Researcher: The target is translation initiation factor IF-2 from a marine sediment metagenome, possibly just one domain of it.

Target sequence: MGIRHYNIIYNLVDDVDKALKGMLEPSYVEVIDGRAEVRAIFSAGRKEKAAGVHVTEGKATRGVSTRLRRGEQVVVESVVSSLRRFKDNVKEVSAGYECGVVIEDFNEFQVGDILEFFRREKAS

Starting nanobody, numbered sequentially along the chain: QVQLQESGGGLVQAGGSLRLSCAASGSIASEYMMTWYRQAPGKQREWVATMDNNDRKAYASSVEGRFTLSRDNAKNTVYLQMNSLKPEDTAVYYCNLFTLASQYWGQGTQVTVSS

All structures and binding changes here are computational predictions, not experimental observations.

What does L100Y, in CDR3, do?

Modeller: Predicted affinity decreases. In the parent, L100 rests against target F42 and shares a backbone-to-backbone hydrogen bond with target F86. The mutant has no reliable placement on the target. Tyrosine keeps the same backbone groups, so I suspect its larger, polar-tipped ring fits less well beside F42.

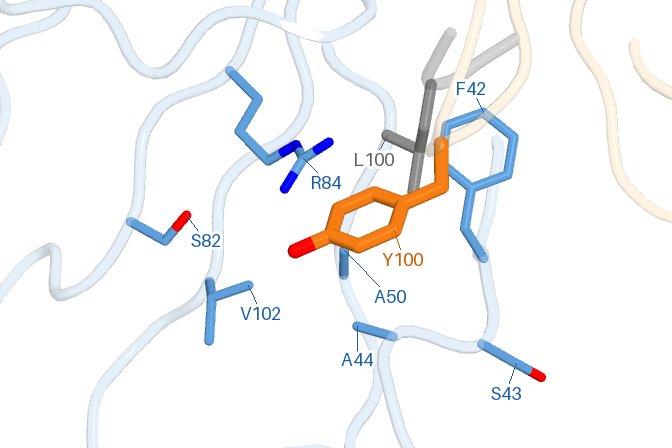
L100Y near target F42, S43 and R84, with the old side chain gray, the new one orange and target residues blue. Dashes in these pictures mark polar contacts in a single prediction; only those that persist from model to model count as bonds in the text.

Researcher: What about E31D+Y32S in CDR1, together with S102T in CDR3?

Modeller: Computed binding goes down sharply. E31 lies against target F42 and S43 and hydrogen-bonds to S43, including its backbone. Y32 grazes target A40 and F42, and S102 grazes target F86. A shorter aspartate might not reach S43, but the mutant's pose is uncertain and any of the three mutations could contribute.

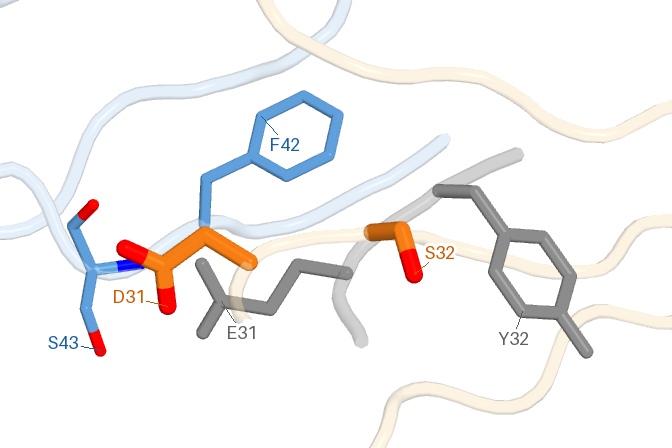
E31D and Y32S with target F42 and S43.

Researcher: And E31K+D52N+A101G, one in each CDR?

Modeller: That is a much poorer predicted binder, with no dependable pose. Lysine reverses the charge of the residue bonded to target S43. Asparagine neutralizes D52, which sits against target A40, and glycine may loosen CDR3 where A101 brushes target F86 and K87. Their effects can't be separated.

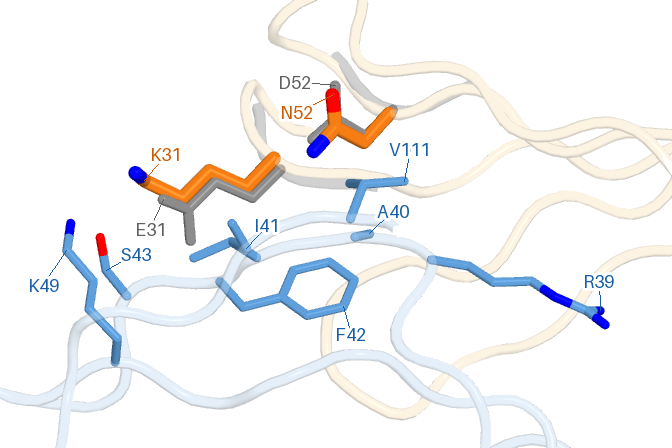
E31K and D52N, overlaid on the parent's pose, near target R39, A40, F42 and S43.

Researcher: How does L100T fare?

Modeller: Predicted affinity decreases, and the model can't settle on a binding mode. Threonine is shorter and more polar than leucine and offers target F42 less hydrocarbon surface. Since tyrosine also loses, the position seems to prefer a medium-sized, nonpolar side chain.

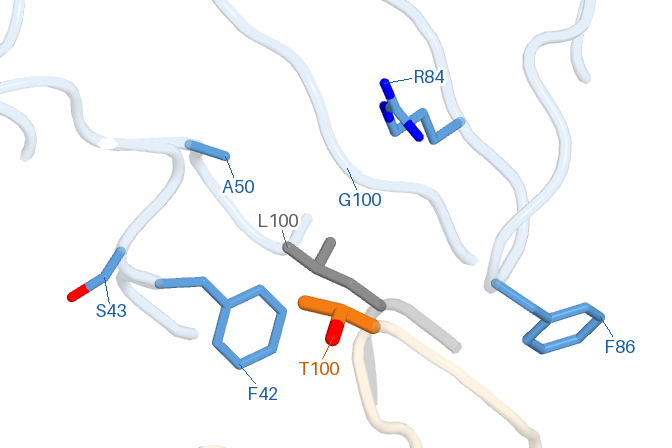
L100T near target F42, R84 and F86.

Researcher: What happens with R56L in CDR2?

Modeller: Computed binding goes down. R56 leans on target I41 and V111, hydrophobic neighbours that might seem to suit leucine, yet the mutant can't be placed reliably. Arginine may work because its long stem covers that surface while its charged tip stays in water.

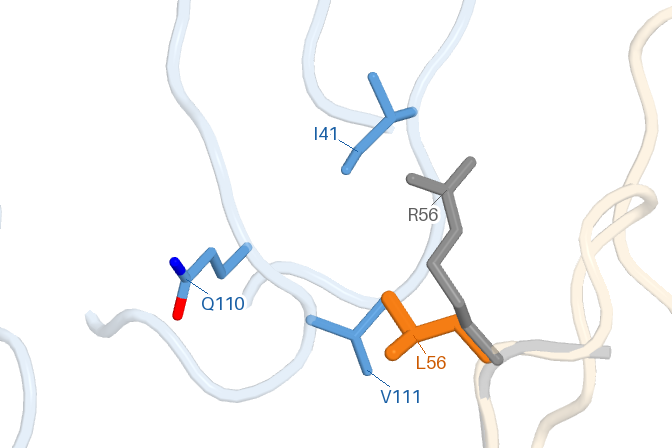
R56L, overlaid on the parent's pose, with target I41, Q110 and V111.

Researcher: Next is M33Y+R56W+F98I.

Modeller: Predicted affinity decreases steeply. In the parent, M33 in CDR1 nestles among target R39, A40, G52 and E98, while the binder's F98 in CDR3 meets target F42, F86, E98 and C99. The mutant puts bulky rings at 33 and 56 and removes the ring at 98. No trustworthy pose remains, and I can't single out a cause.

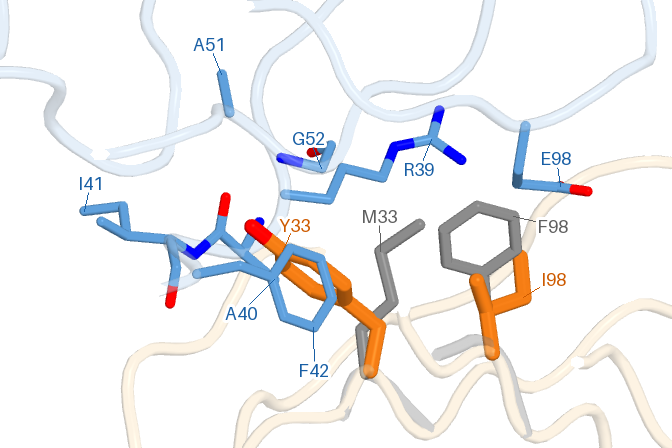
M33Y and F98I, overlaid on the parent's pose, near target R39, F42, G52 and E98.

Researcher: What about T50V+L100S+A101G?

Modeller: It is a far poorer predicted binder, and its position on the target is unresolved. Valine removes the hydroxyl from T50, which sits against target R39 in the parent. Serine gives up leucine's hydrophobic cover for target F42, and the neighbouring glycine adds flexibility. This agrees with the other losses at 100, though all three mutations may matter.

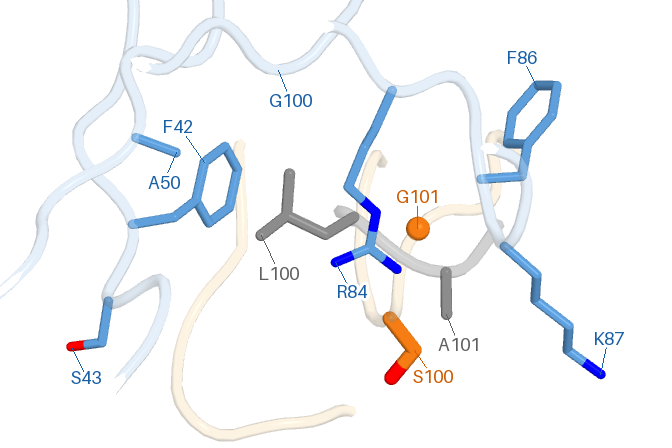
L100S and A101G, overlaid on the parent's pose, near target F42, F86 and K87.

Researcher: And E31F+M33Y+Q103D?

Modeller: Computed binding goes down a long way. Phenylalanine can't make E31's side-chain hydrogen bonds to target S43, and tyrosine may crowd the space M33 fills. Aspartate shortens the CDR3 side chain that lies along target F86. Without a credible pose for the mutant, these are only candidate explanations.

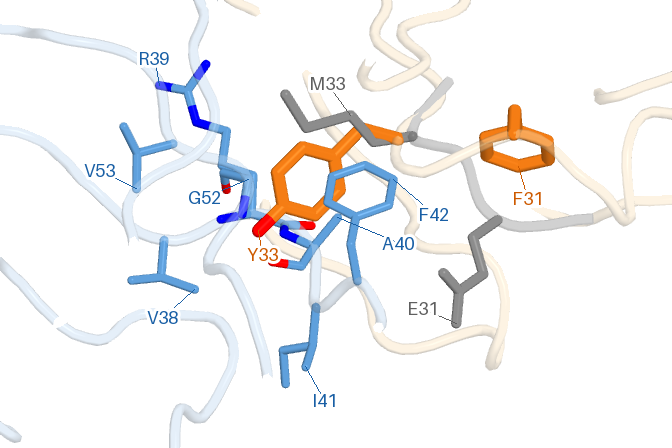
M33Y and E31F, overlaid on the parent's pose, near target R39, A40, F42 and G52.

Researcher: What does M33Q do alone?

Modeller: Predicted affinity decreases greatly, and the complex becomes uncertain. Glutamine is about as long as methionine, but enclosing its amide against target A40 and G52 probably costs hydrogen bonds to water. With both tyrosine-containing mutants here losing too, I infer that 33 needs to be slim and nonpolar.

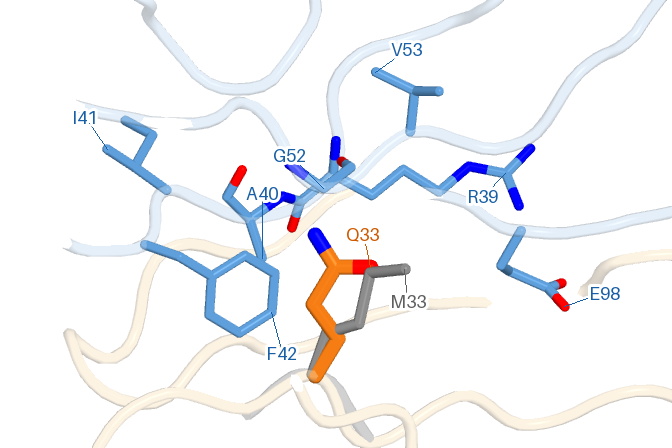
M33Q, overlaid on the parent's pose, among target R39, A40, G52 and E98.

Researcher: How about A58T in CDR2?

Modeller: Computed binding goes up substantially, and this mutant becomes the parent. A58 only brushes target V111, whereas T58 lightly touches target E37, R39, V111 and G112. The added methyl and hydroxyl may fill a small gap at this partly polar edge, but such faint contacts don't fully explain so large a gain.

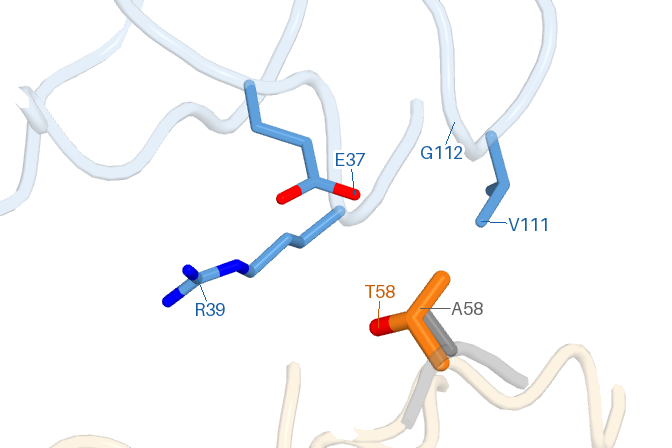
A58T with target E37, R39, V111 and G112.

Researcher: On that parent, what does D52E do?

Modeller: It makes a much poorer predicted binder, with no well-defined pose. D52 fits against target A40. Glutamate keeps the charge and adds one methylene, which suggests there is little room for a longer side chain.

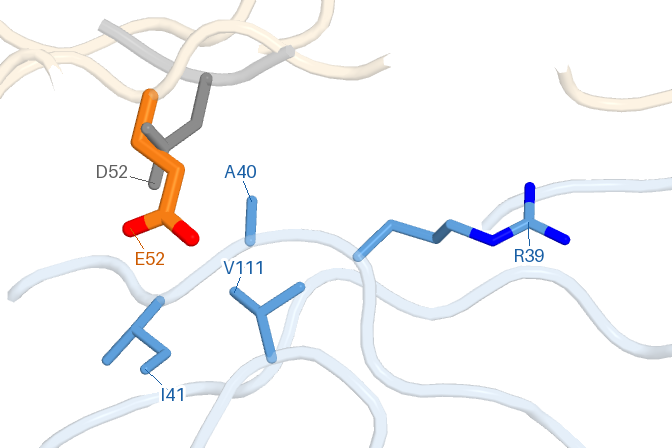
D52E near target R39, A40, I41 and V111.

Researcher: And D52N+R56K+Q103E?

Modeller: Predicted affinity increases, so all three join A58T in the parent. N52 stays against target A40 and gains a hydrogen bond to the backbone of target R39; unlike aspartate, its amide can donate such bonds. K56 keeps arginine's length and charge, approximately, and its contact with target V111. E103 still lies along target F86 and adds a salt bridge to target R85, though it also comes near the like-charged target E98. Elsewhere, M33 gains contact with target F42.

The new polar bonds are plausible contributors, but none of the mutations is isolated. D52N also appears in the losing E31K+D52N+A101G, so it guarantees nothing by itself.

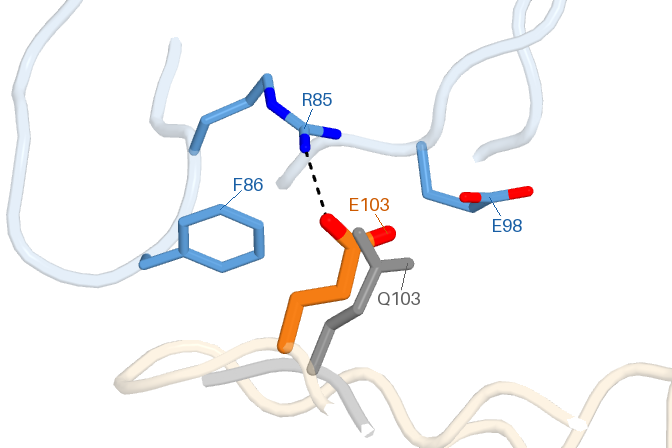
Q103E with target R85, F86 and E98.

Researcher: What about Y32L?

Modeller: Computed binding goes down markedly. Both side chains merely skim target A40 and F42, so the local contacts don't explain it. Farther away, framework Y37 loses its hydrogen bond to target H54, while T58 settles against target R39. The aromatic ring may help shape CDR1 and so set how the nanobody sits.

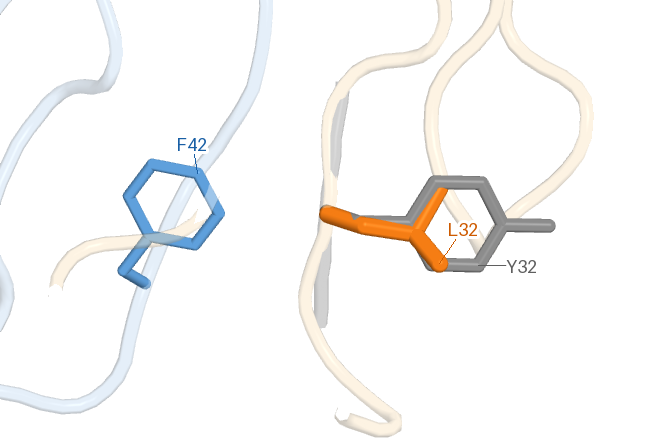
Y32L beside target F42.

Researcher: How does N54Y+T99S+S102A fare?

Modeller: This mutant is a poorer predicted binder. The binder's position 54, in CDR2, has no consistent target contact before or after. Position 99 loses its light touch on target F42, and both 99 and 102 still graze target F86. W47 and T58 gain contact with target H54 and R39 respectively, but M33 loses target F42 and Y37 loses its hydrogen bond to target H54. That suggests a shifted fit, which I can't assign to one mutation.

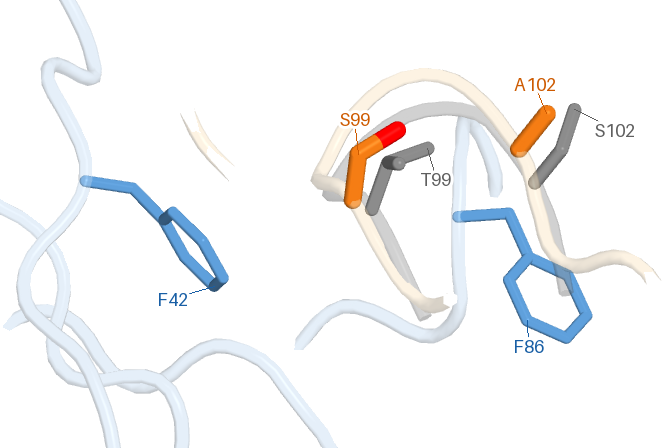
T99S and S102A with target F42 and F86.

Researcher: And E31L+Y32F+S102K?

Modeller: Predicted affinity decreases heavily, with no convincing pose. Leucine removes the carboxylate that engages target S43, phenylalanine drops the hydroxyl of Y32, and lysine brings a long, charged chain near target F86. Every mutant replacing E31 loses, although each carries other mutations too.

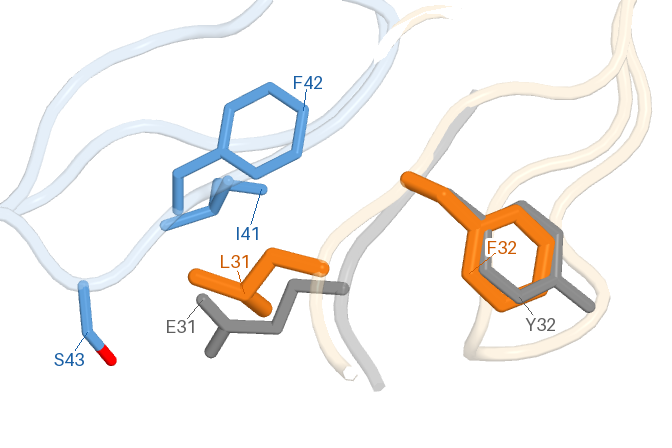
E31L and Y32F, overlaid on the parent's pose, near target I41, F42 and S43.

Researcher: What does T99S do by itself?

Modeller: Computed binding goes down. Threonine and serine both make only glancing contact with target F42 and F86, so the contacts offer no explanation. Threonine's branched side chain may steady CDR3 between F98 and L100. This mutation could also account for some of the loss in N54Y+T99S+S102A.

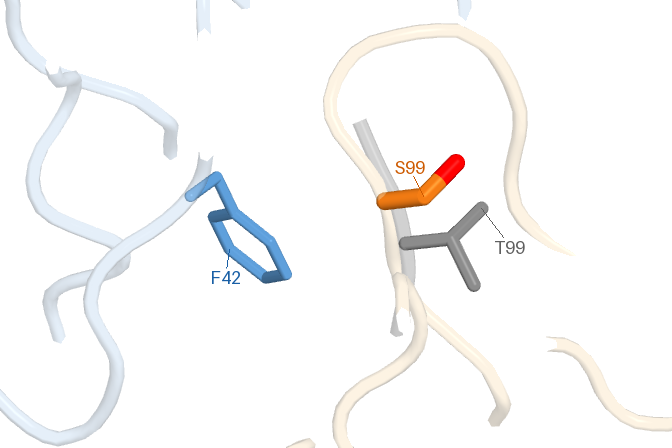
T99S beside target F42.

Researcher: Which design is best overall?

Modeller: The one carrying D52N+R56K+A58T+Q103E. It is a far better predicted binder than the start, though confidence in its interface is only moderate.

Final sequence: QVQLQESGGGLVQAGGSLRLSCAASGSIASEYMMTWYRQAPGKQREWVATMNNNDKKTYASSVEGRFTLSRDNAKNTVYLQMNSLKPEDTAVYYCNLFTLASEYWGQGTQVTVSS

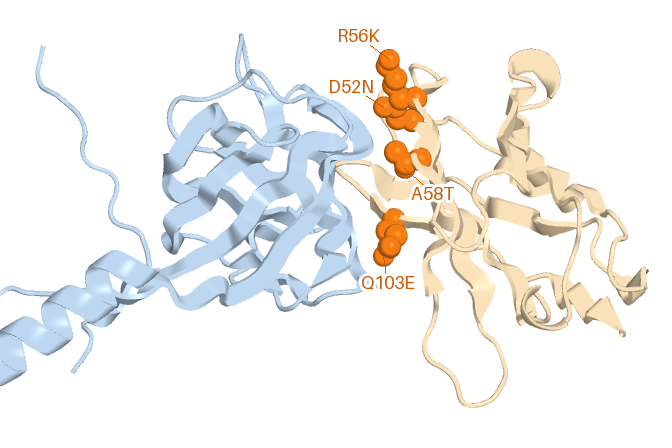
The whole final complex, with the target pale blue, the binder pale orange and side chains that differ from the start as orange spheres.

Researcher: So what does this target want from a binder?

Modeller: The predictions favor nonpolar cover for its exposed strands and aromatic residues, with polar bonds around it. On the binder, that means slim M33 against target R39, A40, F42 and G52, aromatic F98 against target F42 and F86, and medium-sized L100 against target F42. Single mutations support the choices at 33 and 100, while the case for F98 rests mainly on its contacts.

Around these, the favored design hydrogen-bonds E31 to target S43, N52 to the backbone of target R39, Y37 to target H54 and E98, and framework R45 to the backbone of target G96. W47 and T50 flank target R39, a long, basic residue at 56 covers target V111, and E103 pairs with target R85. Threonine at 58 gives the clearest predicted gain from one mutation.

The predictions argue against a polar or bulky residue at 33, glutamate at 52, leucine at 56, tyrosine or a small polar residue at 100, and, less directly, replacing E31. They also favor keeping Y32 and T99, even though both touch the target only lightly.